The starting design was a 64-residue minibinder with two helices and a short tail, modelled against a DUF2262 domain-containing protein from Eikenella corrodens.

Target sequence: MDMLATPLGEWARVREETTGRVFLVGKFLQMPVSVELESADIEQVDFDFIQDKVSKFAQIKRQTELFFEHIARNSSDLLGLAAGARLADCRDCIACPEFAFGSGAGSWSIVYRESVFPISEPYGILVNYFGDDVVGFEDISDAEEC

Starting binder sequence: MSDKEMVKIAEEITDILEYILEQVENSDDEMGKEEKELMKKILRILIVALDVFIFKMNRRNYKR

Backbone model:
Amino acid sequence: MDMLATPLGEWARVREETTGRVFLVGKFLQMPVSVELESADIEQVDFDFIQDKVSKFAQIKRQTELFFEHIARNSSDLLGLAAGARLADCRDCIACPEFAFGSGAGSWSIVYRESVFPISEPYGILVNYFGDDVVGFEDISDAEEC
Amino acid sequence: MSDKEMVKIAEEITDILEYILEQVENSDDEMGKEEKELMKKILRILIVALDVFIFKMNRRNYKR
């Protein structure tokens, strides 16, 4: 781990031992952020893009809630809800965001560590974004057969 | 102790360290100016180290 000054604060550059992948890790506006670095060099990181998305989290969260409201209304089984269960709306259905940025232009994600949906136990739910738009979600707490 | 419990504890420690850092930043003591800056640096290093620990623990959970 080495500490680096970035436009968004003092962050750490770390190497993941199991994969060799390199990340820049820190917080901005009190929310955790990570950036995967392809070359271990931070010069190619688009800090303006990161700053924009974290700064507009309230807007992003609301769009994500509306996305989940649509899923809950039309395909509730994808969220692990019981047959016939319906949510009136999905305000505050997700919480504890962890922002993740990568090398893809415009593609990024948030892991919401807490949600009202059964599929998020115990590790949360991953939501993928492109620009300001929700693209989809993944069940990262899916327990494979053991 | 589970990974989730360790992350929760690490987050609680980070919150405490950030509170202490805020109190150090708000204190005004000319005799302690150099000590104050050193303490702020140490606290930031500890906070960043905990952020990294939390990140690594959470990534382990995502992959399982």
């Amino acid at each position: 781990m080495d500490m680096l000054a970035t436009p968004l604060g003092e962050w750490a550059r770390v190497r993941e031992e199991t994969t060799g992948r390199v990340f820049l890790v820190g917080k901005f506006l009190q929310m955790p952020v990570s950036v995967e670095l392809e070359s271990a060099d931070i010069e190619q990181v688009d800090f303006d893009f990161i700053q924009d998305k974290v700064s507009k989290f309230a807007q992003i969260k609301r769009q994500t809630e509306l996305f989940f409201e649509h899923i809950a209304r039309n395909s509730s089984d994808l969220l692990g809800l019981a047959a016939g269960a319906r949510l009136a709306d999905c305000r505050d259905c997700i919480a504890c965001p962890e922002f993740a940025f990568g090398s893809g232009a415009g593609s990024w994600s948030i892991v919401y560590r807490e949600s009202v949906f059964p599929i998020s136990e115990p590790y949360g739910i991953l939501v993928n974004y492109f620009g300001d738009d929700v693209v989809g979600f993944e069940d990262i707490s899916d327990a494979e057969e053991c | 102790m589970s990974d989730k419990e360790m992350v929760k504890i690490a987050e609680e420690i980070t919150d405490i360290l950030e509170y202490i850092l805020e109190q150090v930043e708000n204190s005004d003591d000319e005799m302690g100016k150099e000590e104050k800056e050193l303490m702020k640096k140490i606290l930031r290093i500890l906070i960043v180290a905990l952020d990294v620990f939390i990140f690594k623990m959470n990534r382990r959970n995502y992959k399982r």

The binder's second helix lay across the target's strands. Binder I45, V48 and V52 covered a nonpolar patch formed by target M1, M3, A12 and V14, with F55, R59, N61 and Y62 further along the surface. From the first helix, K4 hydrogen-bonded to the backbone of target P122, while E11 and E18 formed salt bridges with target R113 and K27.

All structures and binding effects described here were computed, not observed in experiments. Each mutant was made from, and compared with, the best design so far, called the working design.

## Mutant 1

A49I/F55L/R59Q changed the binder's second helix. A49 had grazed target M1, F55 had rested on target V14, F23, V25 and S34, and R59 had lain against target F23 and paired with E16. The mutant was expected to be a much weaker binder, and no reliable pose emerged. Losing the aromatic ring or the salt bridge may have contributed, but the effects could not be separated.

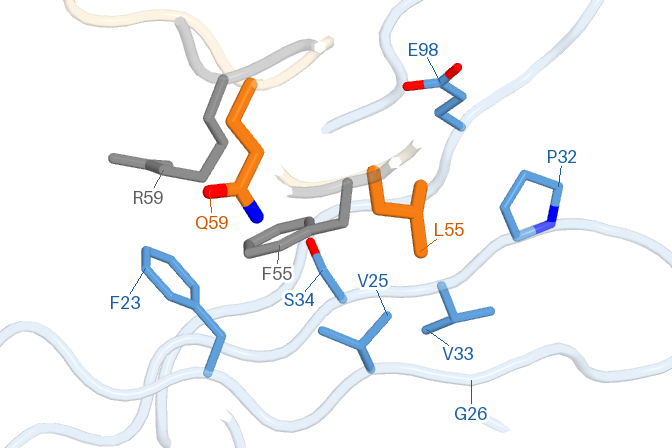
F55L and R59Q near target F23, V25, S34 and E98, with old side chains gray, new ones orange and target residues blue. These views use one predicted model apiece and draw its polar contacts as dashes; only those that persist from model to model count as bonds in the text.

## Mutant 2

F55I alone replaced the ring lying over target V14, F23, V25 and S34. It was predicted to be severely damaging, leaving the binder without a dependable placement. Isoleucine is also hydrophobic, so this patch probably needed the reach and flat face of a ring.

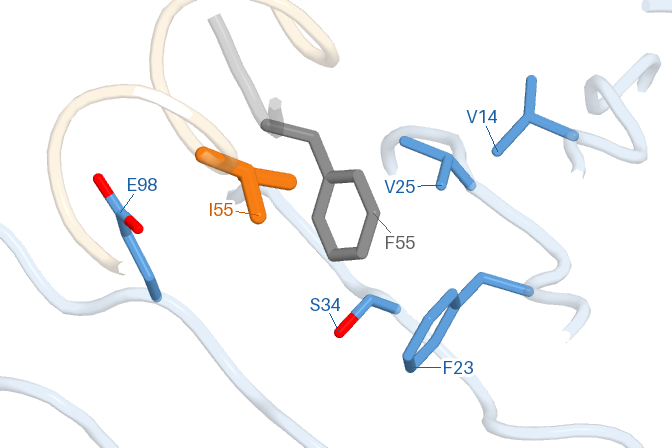
F55I with target V14, F23, V25 and S34.

## Mutant 3

R59Y/Y62I removed the arginine paired with target E16 and the tyrosine resting on target V111 and I140. The mutant underperformed in silico, and its pose was uncertain. A shorter side chain at 62 may have covered that nonpolar surface poorly, though it was not tested alone.

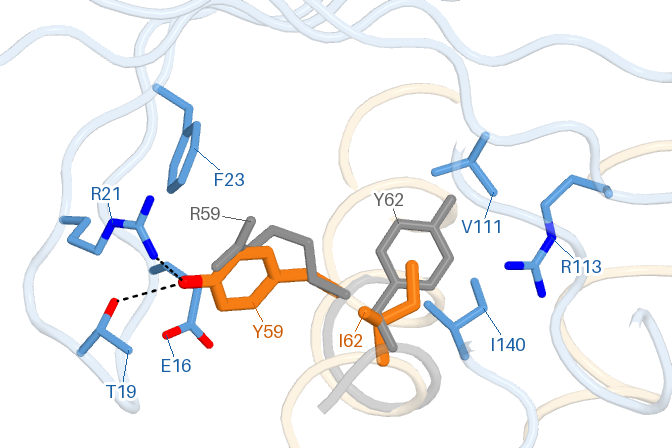
R59Y and Y62I among target E16, F23, V111 and I140.

## Mutant 4

N61H changed an asparagine near the end of the second helix that leaned on target Y123. The substitution was expected to enhance affinity, and the mutant became the working design. Histidine kept that contact, and binder K63 gained a hydrogen bond to the backbone of target D139. The polar, flat imidazole plausibly fitted the tyrosine better than an amide did.

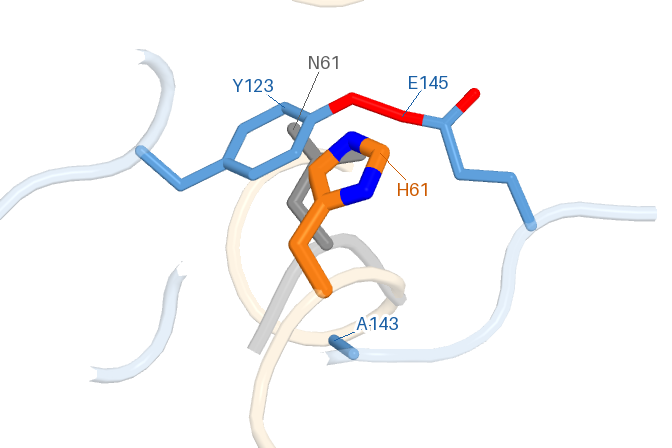
N61H beside target Y123, A143 and E145.

## Mutant 5

V48G/R60K altered a valine seated on target M1, M3 and A12, and an arginine with no lasting target contact. The mutant outperformed the working design in silico and replaced it.

G48 only skimmed the patch, and K60 brushed target C146. Binder R44 gained a salt bridge to target E10 and K4 settled against target P122, while I45, D51 and V52 lost some packing. Glycine usually destabilizes helices, but here the space it freed may have let the helix sit differently. Neither substitution could be credited alone.

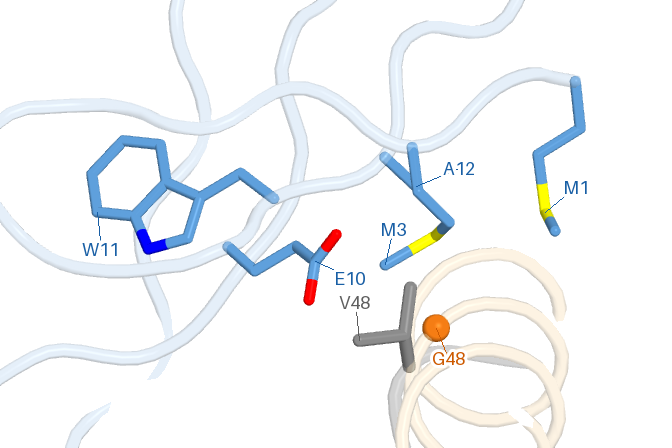
V48G opposite target M1, M3, E10 and A12.

## Mutant 6

E18D/I47R changed two binder residues near target K27: E18 had formed a salt bridge with it, and I47 had lightly touched it. The pair was expected to reduce affinity sharply. D18 made no stable contact, R47 lay against the lysine, and binder D51 also lost its bridge to it. Shortening an acid and adding a positive charge probably disrupted the lysine's acidic surroundings.

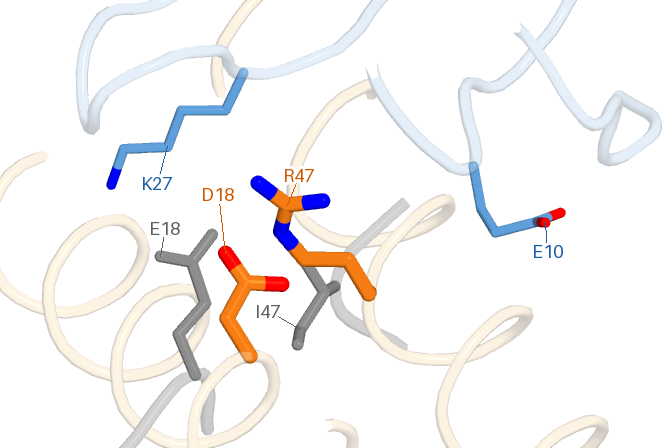
I47R and E18D near target E10 and K27.

## Mutant 7

H61R/K63Q replaced the histidine against target Y123 and a tail lysine that had no steady partner in this design. The result was expected to be a weaker binder. R61 left Y123 and merely grazed target A143, Q63 brushed target R21, and binder K4 lost its hydrogen bond. Giving up the ring contact was one plausible cause.

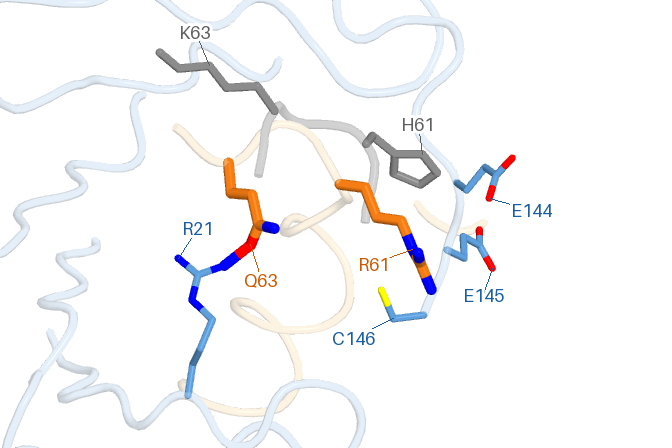
H61R and K63Q near target R21, E144 and E145, with the old binder laid onto the new pose.

## Mutant 8

N58R/R59W changed neighbours in the second helix. N58 had hydrogen-bonded to target E98, and R59 had paired with target E16. The combination underperformed badly in silico. R58 formed a salt bridge with E98 but also approached the positive target R113, while W59 lay against target E16, R21 and F23. Binder K4 left target P122. Charge repulsion and added bulk may have outweighed the new contacts.

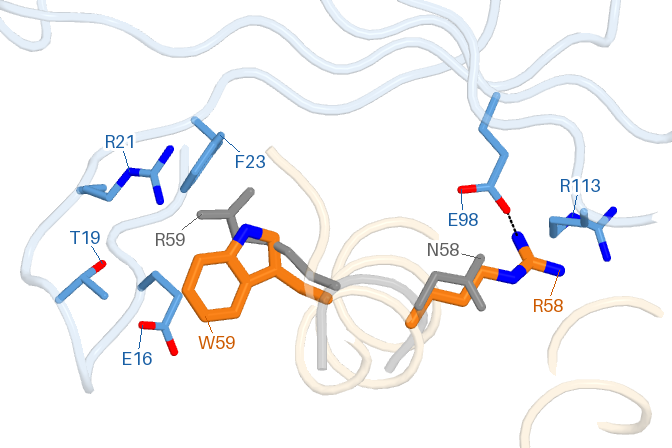
R59W and N58R among target E16, R21, F23, E98 and R113.

## Mutant 9

E18M/V52Q/N58Y replaced the partner of target K27, the valine on target M1 and V14, and the asparagine bonded to target E98. This set was predicted to be highly damaging, and no trustworthy pose was found. Removing a charge pair, putting an amide on a nonpolar patch and enlarging position 58 could each have contributed.

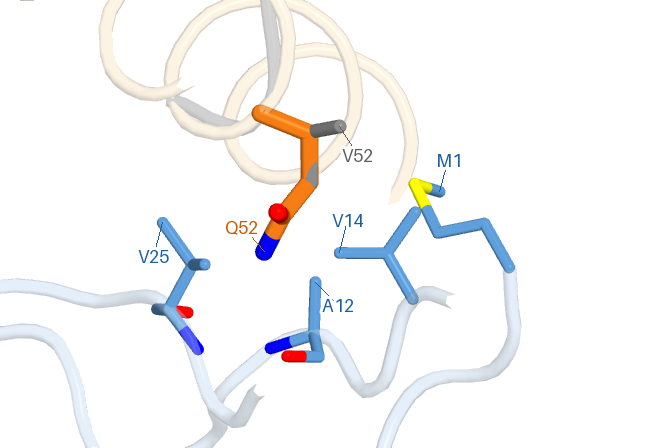
V52Q near target M1, V14 and V25, with the mutant laid onto the earlier design's pose.

## Mutant 10

R44Q/V52E exchanged the arginine paired with target E10 and the valine on target M1 and V14. A large reduction in affinity was expected. Both new side chains reached the same partners, but Q44 could not form a salt bridge, and E52 placed a charge against nonpolar groups, probably at a cost in shed water. Binder D15 gained a bridge to target K27 as D51 lost its own.

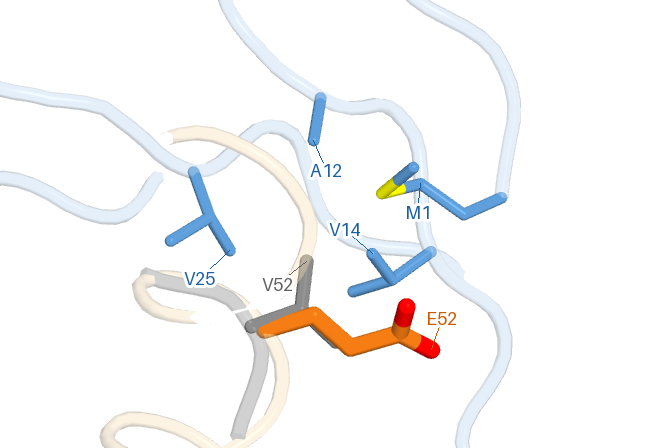
V52E against target M1, A12, V14 and V25.

## Mutant 11

R44S/K60E removed the arginine bridging to target E10 and the lysine brushing target C146. The mutant fell far below the working design in silico. The pose shifted, S44 only skimmed target M3 and E10, and E60 found no lasting partner. The lost bridge may have mattered, as may the new acid near the target's acidic C-terminus.

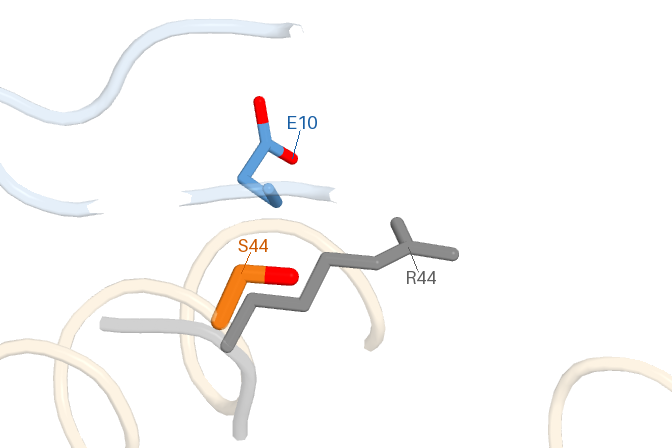
R44S opposite target E10.

## Mutant 12

K63R swapped the unpartnered tail lysine for another positive residue. It was predicted to be tolerated, with essentially no change, and was not carried forward. R63 grazed target D142 and A143, while binder K4 lost its packing against target P122. Such glancing contacts apparently added little.

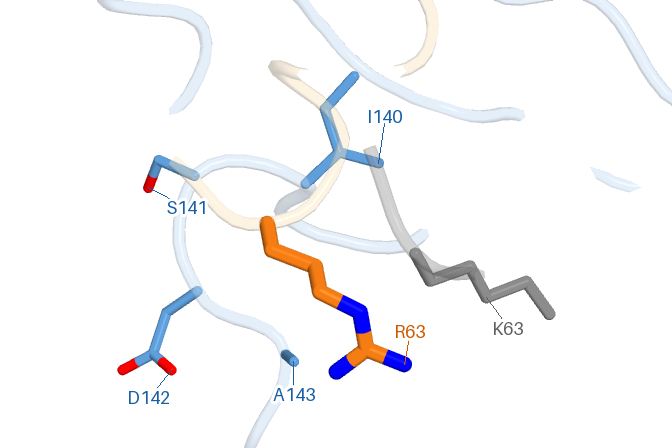
K63R near target D142 and A143, with the old binder laid onto the new pose.

## Mutant 13

K4G/F55W/R59T changed the lysine at target P122, the ring on target F23, V25 and S34, and the arginine paired with target E16. The mutant underperformed in silico. W55 covered the same patch plus target V14, and binder K60 gained a bridge to target E145. However, G4 lost contact and T59 only brushed target E98. Those losses may have masked any benefit of the larger ring.

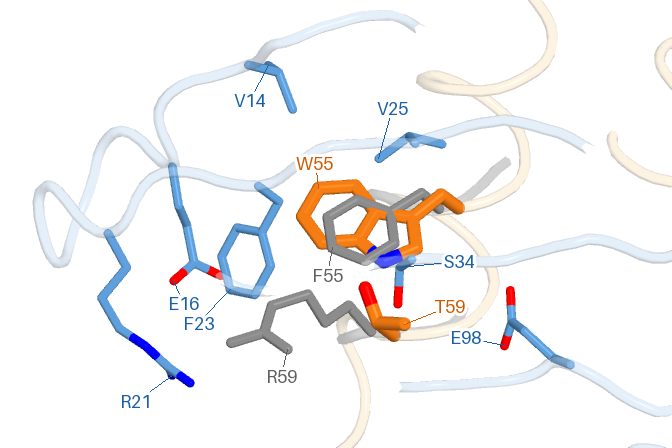
F55W and R59T among target V14, E16, F23, V25 and E98.

## Mutant 14

A49I/R59Y enlarged the alanine on target M1 and replaced the arginine that paired with target E16 but sat near the like-charged R21. The pair was expected to reduce affinity. I49 still touched M1, while Y59 lay against target E16 and F23 and hydrogen-bonded to R21. These reasonable contacts left the decline unexplained, though crowding at 49 or the lost salt bridge was possible.

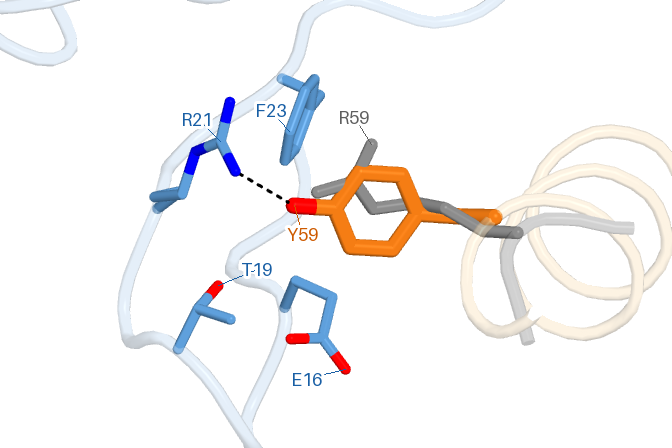
R59Y with target E16, T19, R21 and F23.

## Mutant 15

R44F/H61S/K63Y replaced the partners of target E10 and Y123, along with the free tail lysine. The mutant was expected to be a far weaker binder and could not be placed reliably. Losing the charge at 44 and the ring at 61 together offered a plausible explanation.

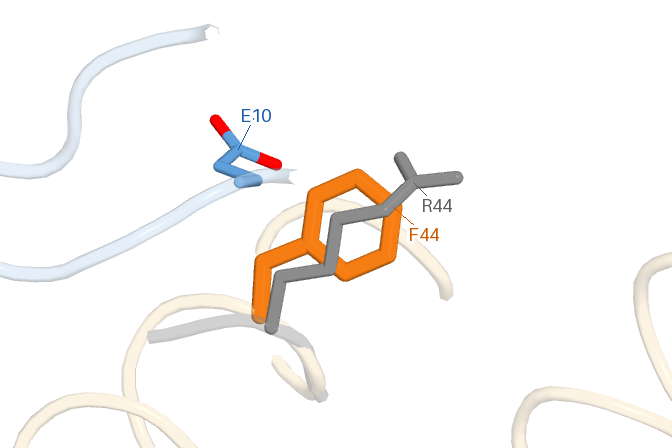
R44F near target E10, with the mutant laid onto the earlier design's pose.

## Mutant 16

K4Q/K63Q neutralized the lysine bonded to the backbone of target P122 and the unpartnered one in the tail. The change was predicted to be damaging. Q4 preserved the interactions with P122 and Q63 remained free, so direct contacts did not explain it. Reduced long-range attraction to this acidic target may have been responsible.

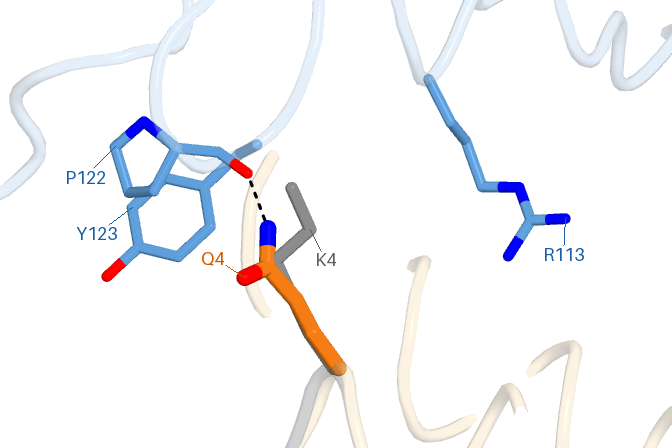
K4Q beside target R113, P122 and Y123.

## Mutant 17

K4F/I45L/R59Y altered the lysine at target P122, an isoleucine skimming target M1 and M3, and the arginine paired with target E16. It underperformed by a wide margin in silico. F4 only grazed P122, L45 stayed peripheral, and Y59 again hydrogen-bonded to target R21. Phenylalanine's lack of charge and of a hydrogen-bond donor may have contributed.

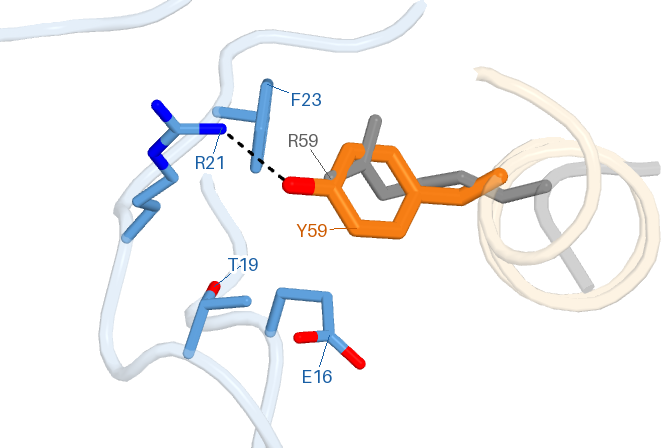
R59Y among target E16, R21 and F23.

## Mutant 18

V52A/R59Y/K63R trimmed the valine on target M1 and V14, replaced the arginine paired with target E16, and changed the free tail lysine. This mutant was expected to be a stronger binder and became the working design.

A52 kept contact with V14, Y59 hydrogen-bonded to target R21, and R63 reached target T18 and formed a salt bridge with E144. Binder K56 gained contacts with target V14 and R15, although K4 left P122. Since K63R alone had been neutral and R59Y had appeared only in poorer mutants, the gain probably depended on context, perhaps a closer fit allowed by alanine.

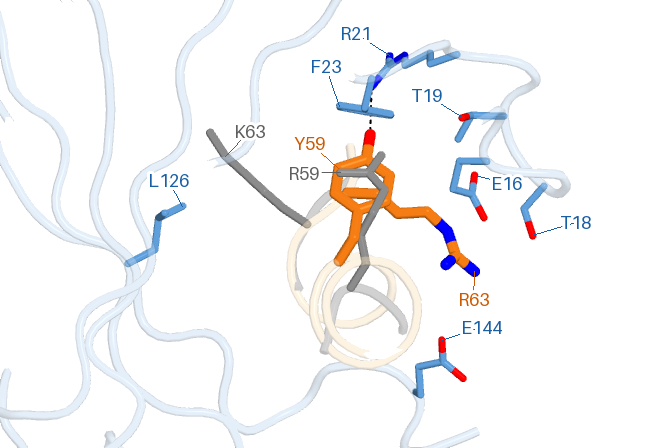
R59Y and K63R with target E16, T18, R21, F23 and E144.

## Mutant 19

K56L/M57I changed two second-helix residues. K56 had touched target V14, hydrogen-bonded to the R15 backbone and paired with E17, while M57 had no steady target contact. The pair was predicted to be advantageous and was carried forward. L56 rested against target E16, and I57 stayed unengaged. Binder H61 gained contact with target A143, and R63 hydrogen-bonded to target T18. Better packing may have offset the lost polar interactions, but neither substitution was isolated.

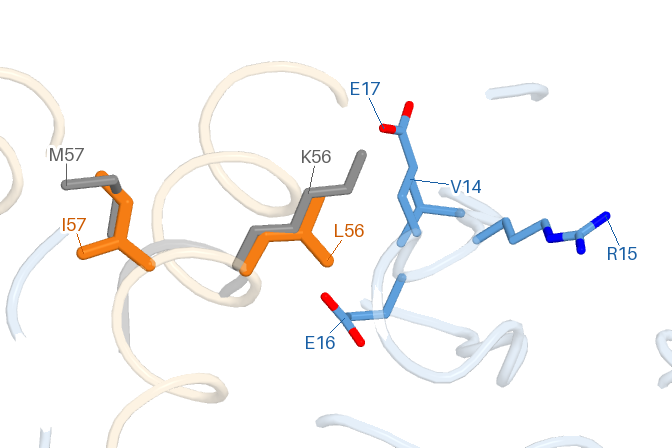
K56L and M57I near target V14, R15, E16 and E17.

## The resulting design

Mutant 19 was the best overall, carrying V48G/V52A/K56L/M57I/R59Y/R60K/N61H/K63R. It far outperformed the starting design in silico, with a confidently predicted interface.

Final binder sequence: MSDKEMVKIAEEITDILEYILEQVENSDDEMGKEEKELMKKILRILIGALDAFIFLINYKHYRR

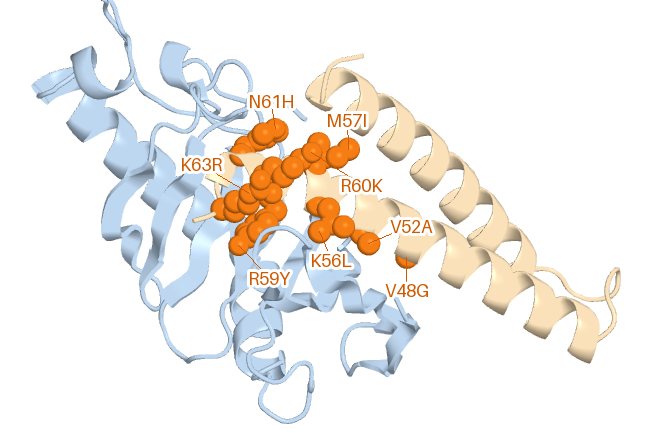
The final complex, with the target pale blue, the binder pale orange and side chains that differ from the start as orange spheres.

## What the target wanted

The predictions favored a helix laid across the target's strands, with an aromatic ring at binder position 55 over target F23, V25 and S34, and histidine at 61 against target Y123. These positions had the clearest evidence, from single substitutions. Combined changes supported small residues at 48, 49 and 52, near target M1 and V14. Leucine at 56, tyrosine at 59 and arginine at 63 suited the region around target E16 in the final combination, while Y62 covered target V111.

Around this core, the models favored complementary polar groups: binder R44 for target E10, E18 and D51 for target K27, K4 for target E121 and P122, and the compact N58 for target E98. They argued against an aliphatic residue at 55 and, less directly, against polar side chains at 52, bulk at 58, positive charge beside target K27, and removing the charges at 4 and 44.